# A helical minibinder against ribonuclease VapC

The starting design is a 67-residue minibinder with two helices, and it lays the second across its target, ribonuclease VapC from Pseudomonadota. All structures and binding effects described here are computed predictions, not measurements.

Target sequence: MRADAFVDTNILLYAISTAPEEAARKQRAREILAQPDWGLSIQVLQEFYVNATRPPQPAMRHEDAEAAIRQLLLRPVADNNAALLLDALRLKARYQLSYWDAAIVAAAVQLGASVLYSEDLQDGQEIEGVTVVNPFPKA

Starting binder: MSRRRRRRRRRRRLEREAEIVEEAMEEVEEKIKENAGNKEVVRRLIYIAFMLYLKYSTLKAKIKRLE

Modelled complex:
């Protein structure tokens, strides 16, 4: 299944934030998620679960996080398999990324995305047809 | 009924559903504003809003595939 855009984990986490200082990021994340054209990966879903349910003050209970994940699985999702691992290793070496960043980029490439929405990767970097876009205002 | 007519009927049904979800999104956002001083209520409303945004996005993706 293909997607025009890929969302990194922080997009999901900002969308459920209650922190007042994150209000602008929350609004922008929600605008991205309301669009029809985005996908994600198993890694993003796993990171979302862990962070959303993190004690002592989780944003979501276990059952709410599971329900959200079941809905997120209706989107295009890059599987976490040997092909993704090998793509990530290649991208890590070529672009000097951390493994986990390389796996996110590999997933975006695998879905055929032209845009990867990420706060953490270098804004404007182009990797194999994917352009990294930091959608949040600069501090 | 032809394949083209069945596709148009399905698209219209999804469009009606998306309108209902969009109205619910607007209502929940207003309730968040109304309840801003109650952290527990806001947390529940934010979860509901997130689920509605995901539903809306899925509906829009289905509609786009029928165009």
């Amino acid at each position: 299944m293909r997607a025009d855009a890929f969302v990194d984990t922080n997009i999901l986490l900002y969308a459920i934030s209650t922190a007042p200082e994150e209000a602008a990021r929350k609004q922008r994340a929600r605008e991205i998620l309301a669009q029809p054209d985005w996908g994600l990966s198993i890694q993003v879903l796993q990171e979302f679960y862990v962070n959303a349910t993190r004690p002592p003050q989780p944003a979501m209970r276990h059952e709410d996080a599971e329900a959200a994940i079941r809905q997120l699985l209706l989107r295009p999702v890059a599987d976490n398999n040997a092909a993704l691992l090998l793509d990530a290793l290649r991208l890590k070496a070529r672009y000097q990324l951390s493994y986990w960043d390389a796996a996110i980029v590999a997933a975006a490439v695998q879905l055929g995305a032209s845009v990867l929405y990420s706060e953490d990767l270098q804004d404007g970097q182009e990797i194999e047809g994917v352009t990294v876009v930091n959608p949040f205002p600069k501090a | 009924m032809s394949r083209r007519r069945r596709r148009r009927r399905r698209r219209r049904r999804l469009e009606r559903e998306a309108e209902i979800v969009e109205e619910a999104m607007e209502e929940v956002e207003e309730k968040i504003k109304e309840n801003a001083g109650n952290k527990e209520v806001v947390r529940r409303l934010i979860y509901i809003a997130f689920m509605l945004y995901l539903k809306y996005s899925t509906l829009k993706a289905k509609i786009k595939r029928l165009e």

At the center, the binder's F50, M51 and L54 cover a largely nonpolar patch. To one side, its I46 lies against the target's I16 and T18, while its E29 reaches from the first helix to pair with target R30. To the other, binder residues 56 to 64 follow the target's A34 and the loop beyond. This design is our first reference, the best so far against which edits are judged.

## The nonpolar center and its flanks

The binder's F50 nestles among the target's A15, I16, F48, M60 and A68, while binder K60 grazes target P36. What does F50K + K60R do? Computed binding goes down sharply, and the binder can no longer be placed reliably. Putting a charge in a nonpolar pocket is the likely cost, though this design does not separate the edits.

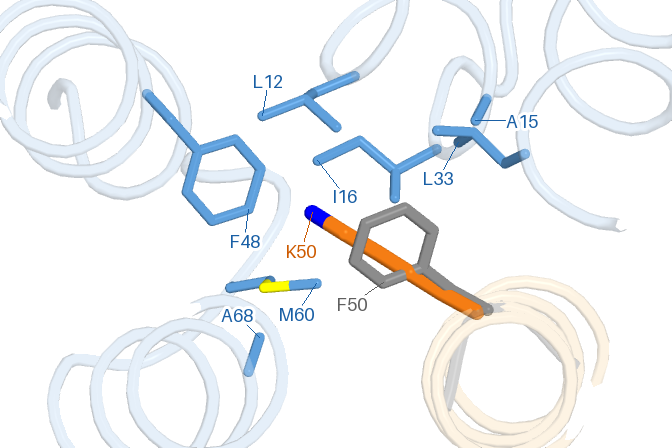
F50K, laid onto the reference pose near target A15, I16, F48, M60 and A68, with the old side chain gray, the new one orange and target residues blue. These views use one predicted model apiece and draw its polar contacts as dashes; the text follows the consensus of the predictions, so the two can differ.

The binder's S57 hydrogen-bonds to the target's W38, R75 and Q35 backbone. How does another polar side chain fare in S57N? It scores far below the reference. No dependable binding arrangement emerges, perhaps because the larger amide does not fit where the hydroxyl sat.

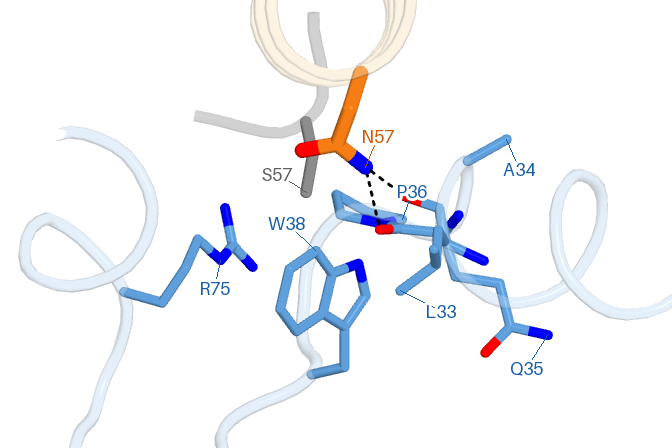
S57N beside target Q35, W38 and R75.

What if F50I replaces the binder's ring, next to target I16 and F48, with a branched hydrocarbon? The predicted loss is large, and the binder's position becomes uncertain. Being nonpolar is apparently not enough here: the pocket seems to need the reach and broad face of phenylalanine.

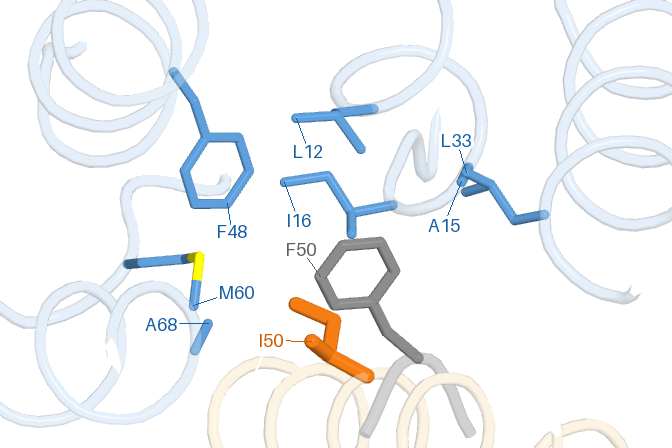
F50I among target A15, I16, F48, M60 and A68.

The binder's I46 touches target I16 and T18. Does moving its branch point with I46L matter? The design scores about level with the reference, so isoleucine stays. Leucine keeps target T18 and trades I16 for K26, which suggests that this spot accepts either shape.

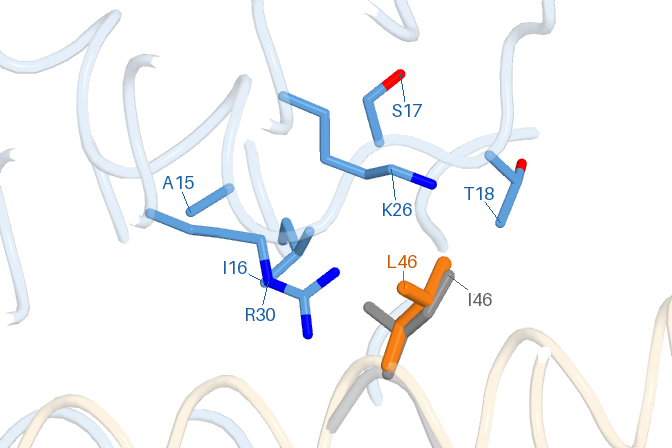
I46L near target I16, T18 and K26.

The binder's L54 rests against target W38, Q71 and L72. What follows from L54Q, similar in size but polar? The edit is predicted to impair binding severely, leaving no convincing placement. An amide probably gives up its water here without finding good hydrogen-bond partners in return.

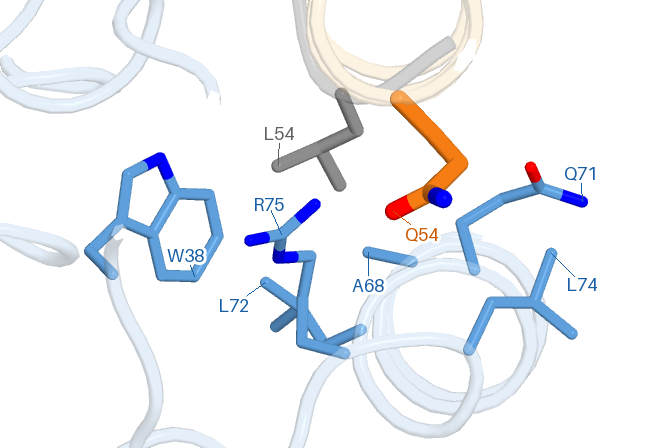
L54Q facing target W38, Q71 and L72.

## The edge at target A34

The binder's Y56 leans on the target's small A34. How does Y56I compare? It comes out far ahead in the prediction and becomes the reference. Isoleucine still touches A34, while elsewhere binder E26 pairs with target R30, binder I46 reaches target A59 and M60, and some central contacts drop away. A compact side chain may let the helix settle better, although the local contact alone does not explain so large a change.

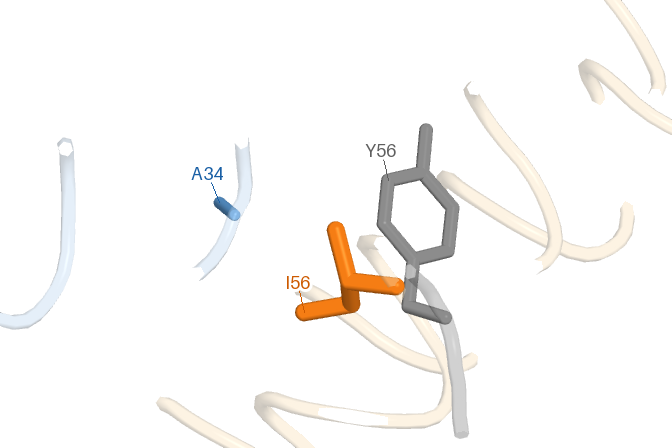
Y56I next to target A34.

With binder I56 now against target A34, what happens when I56F brings in a ring without tyrosine's hydroxyl? Computed binding goes down, and I56 is kept. Phenylalanine also touches A34, but the salt bridge from binder E26 to target R30 disappears. Since both aromatic residues trail isoleucine, the ring's bulk or shape is a plausible drawback.

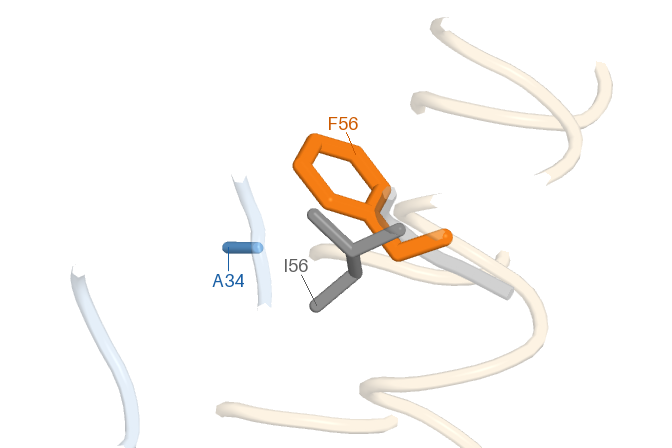
I56F next to target A34.

## Around target K26 and R30

In the reference, binder I46 contacts target I16, T18, A59 and M60, and binder Y47 lies on target D64 and A67. What would you expect of I46D + Y47I? The result is a predicted gain, and both edits are carried forward.

The new aspartate forms salt bridges with target K26 and R30, and its backbone hydrogen-bonds to R30. Binder I47 stays on target D64, and binder R43 gains a hydrogen bond to the target's I16 backbone. Meanwhile, the binder's E26 and E29 lose their salt bridges to R30 and K26. The aspartate appears to take over this positive patch from the first helix, though either edit could contribute to the gain.

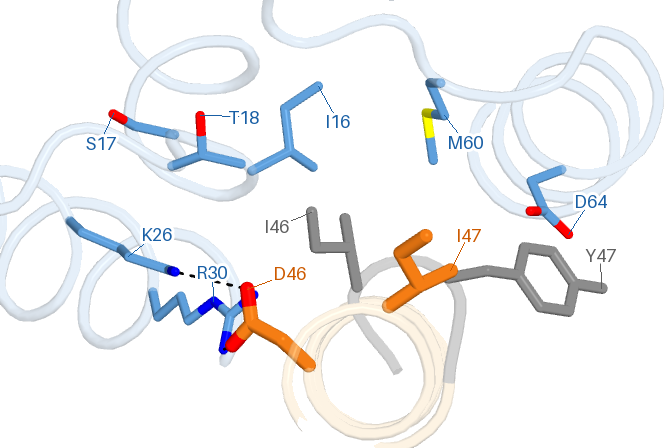
I46D + Y47I with target I16, T18, K26, R30 and D64.

The binder's E26 now has no lasting contact with the target. What is the effect of removing its charge with E26A? Predicted binding hardly moves, and the reference stands. Alanine is likewise out of contact, consistent with binder D46 now serving the positive patch.

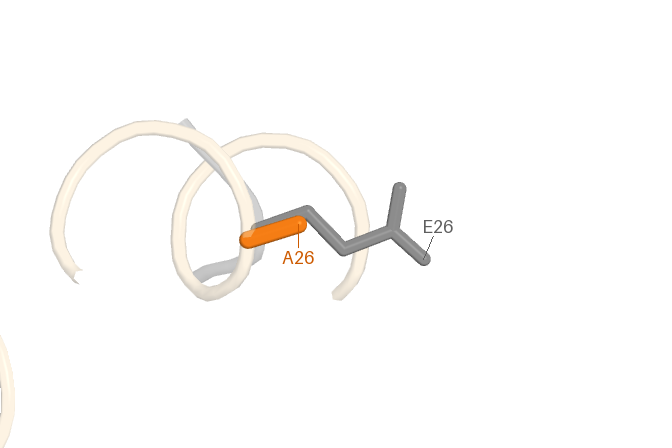
E26A, with no target residue near enough to draw.

## Along the second helix

Binder I56 touches target A34, while binder S57 sits against target A34 and W38, hydrogen-bonding to W38 and the backbone of L33 and Q35. Where does I56L + S57T land? It falls far behind in the prediction. Leucine has no stable contact with the target, and threonine keeps the L33 hydrogen bond but loses those to Q35 and W38. Its extra methyl group may crowd the site, but the lost contact at position 56 could matter too.

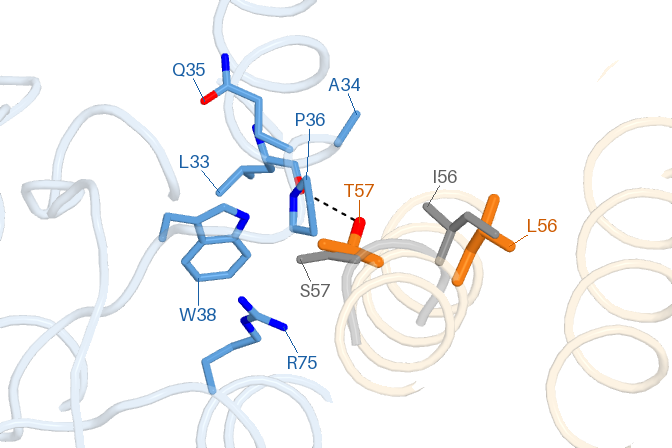
I56L + S57T beside target L33, A34, Q35 and W38.

The binder's D46 pairs with target K26 and R30. How does a small, neutral hydroxyl serve in D46S? This design scores far below the reference. Serine hydrogen-bonds to K26, and binder E29 pairs with R30 again, yet these apparently cannot replace a negative charge placed directly at the patch.

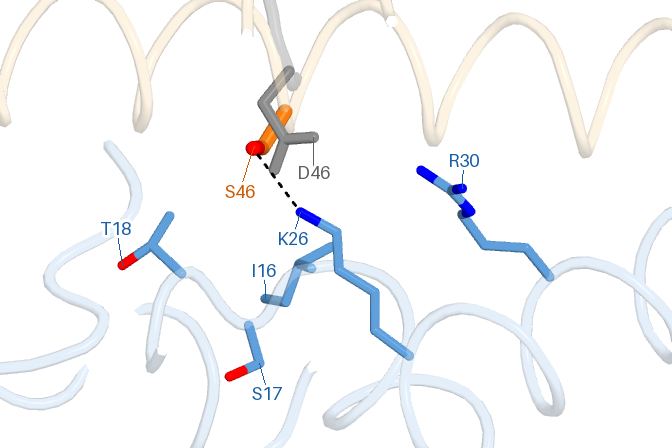
D46S near target T18, K26 and R30.

And if D46G removes the side chain that bridges target K26 and R30 altogether? Computed binding drops steeply. The backbone hydrogen bond to R30 survives, but the salt bridges are gone, and, as with serine, binder R43 loses its bond to target I16. Glycine may also loosen the helix, but the missing carboxylate is the simplest explanation for both designs.

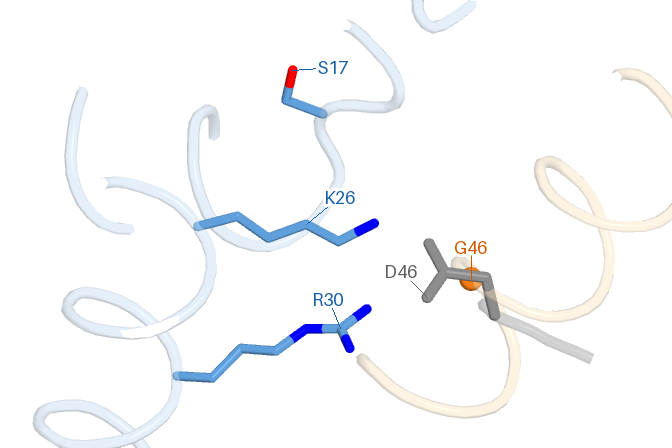
D46G near target S17, K26 and R30.

Binder L54 currently lies among target W38, A68, Q71 and L72. What does L54Q do in this reference? It again brings a large predicted loss, with no trustworthy model of the bound state. The same result in two backgrounds supports the inference that this position needs a nonpolar side chain.

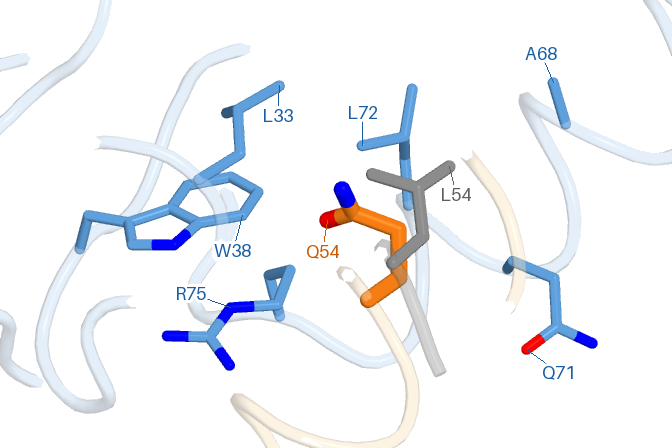
L54Q among target W38, A68, Q71 and L72.

The binder's S57 hydrogen-bonds to target L33, Q35 and W38. What comes of removing its side chain with S57G? The edit is predicted to improve binding, and this design becomes the reference. Glycine gives up those bonds and makes a backbone hydrogen bond to target R75. Close approach may be worth more here than the hydroxyl, a reading that also fits the losses in the designs with the larger asparagine and threonine.

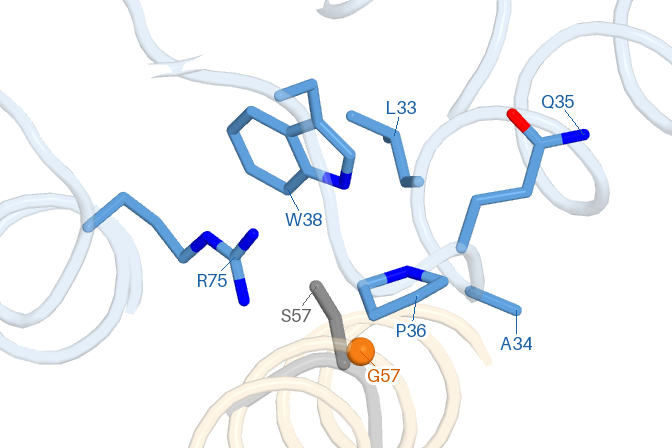
S57G beside target L33, Q35, W38 and R75.

## The rim of the interface

The binder's K55 only brushes target Q71. Does K55R, with the same charge on a broader group, make a difference? Computed binding is essentially unchanged, so lysine stays. Arginine's contact with Q71 is just as marginal, probably too slight for its shape to count.

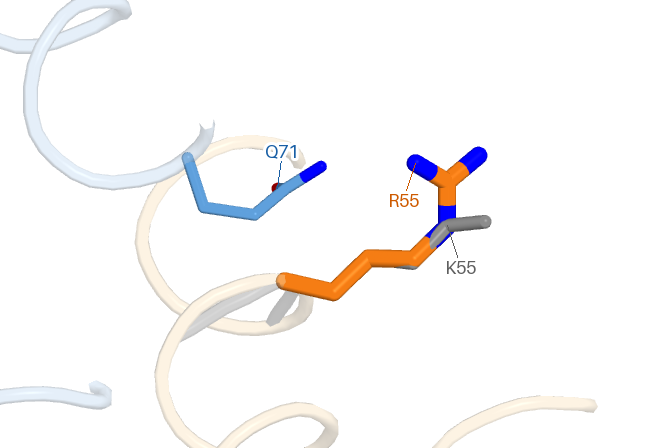
K55R near target Q71.

Neither N38, in the binder's connecting loop, nor K62, on its second helix, keeps in touch with the target. What about N38D + K62R? The design comes out roughly even in the prediction and is not adopted. Neither new residue engages the target, which likely explains the indifference.

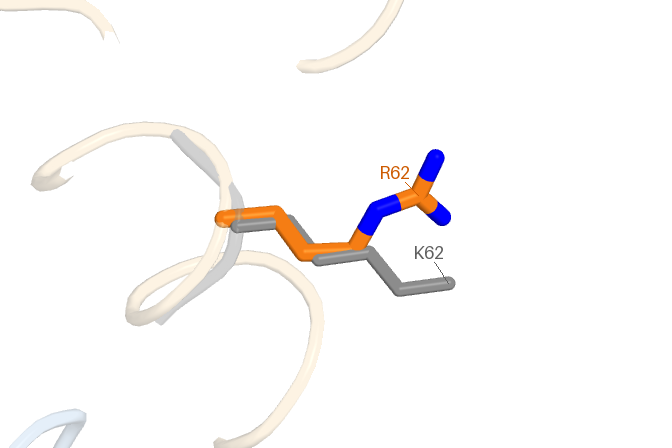
K62R, with no target residue within drawing range.

## What VapC asks of a binder

The best design overall carries I46D + Y47I + Y56I + S57G. It scores far above the starting design in predicted binding, and its interface is modelled with confidence.

Final binder: MSRRRRRRRRRRRLEREAEIVEEAMEEVEEKIKENAGNKEVVRRLDIIAFMLYLKIGTLKAKIKRLE

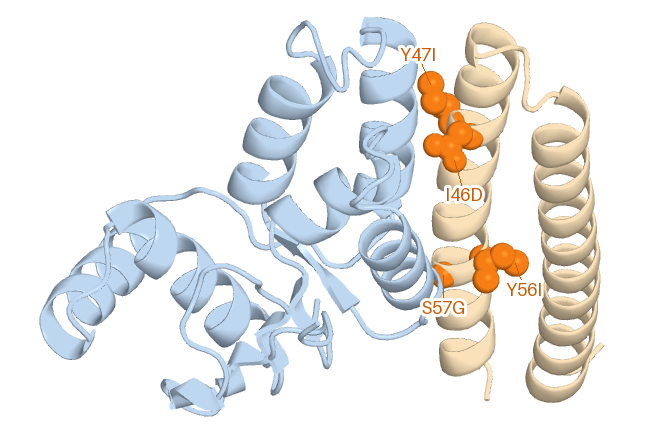
The whole final complex, with the target pale blue, the binder pale orange and the side chains that differ from the start as orange spheres.

The predictions favor a helix with a nonpolar center. Binder F50 supplies an aromatic ring for the pocket around target I16 and F48, and binder L54 supplies an aliphatic side chain against target L33, A68, Q71 and L72. The binder's M51 and R43 add contacts, though neither is tested by an edit.

On one flank, the predictions favor a negative charge at binder position 46, facing target K26 and R30, with I47 carried alongside but never assessed alone. On the other, they favor isoleucine at 56 against target A34, and glycine at 57, where the binder's backbone meets target R75. The edits tried at binder positions 26, 38, 55 and 62 make little computed difference.

The choices to avoid, by these predictions, are polar or charged side chains in the center, a smaller hydrocarbon in place of F50, a small neutral residue in place of D46, aromatic rings at 56, and side chains larger than serine at 57.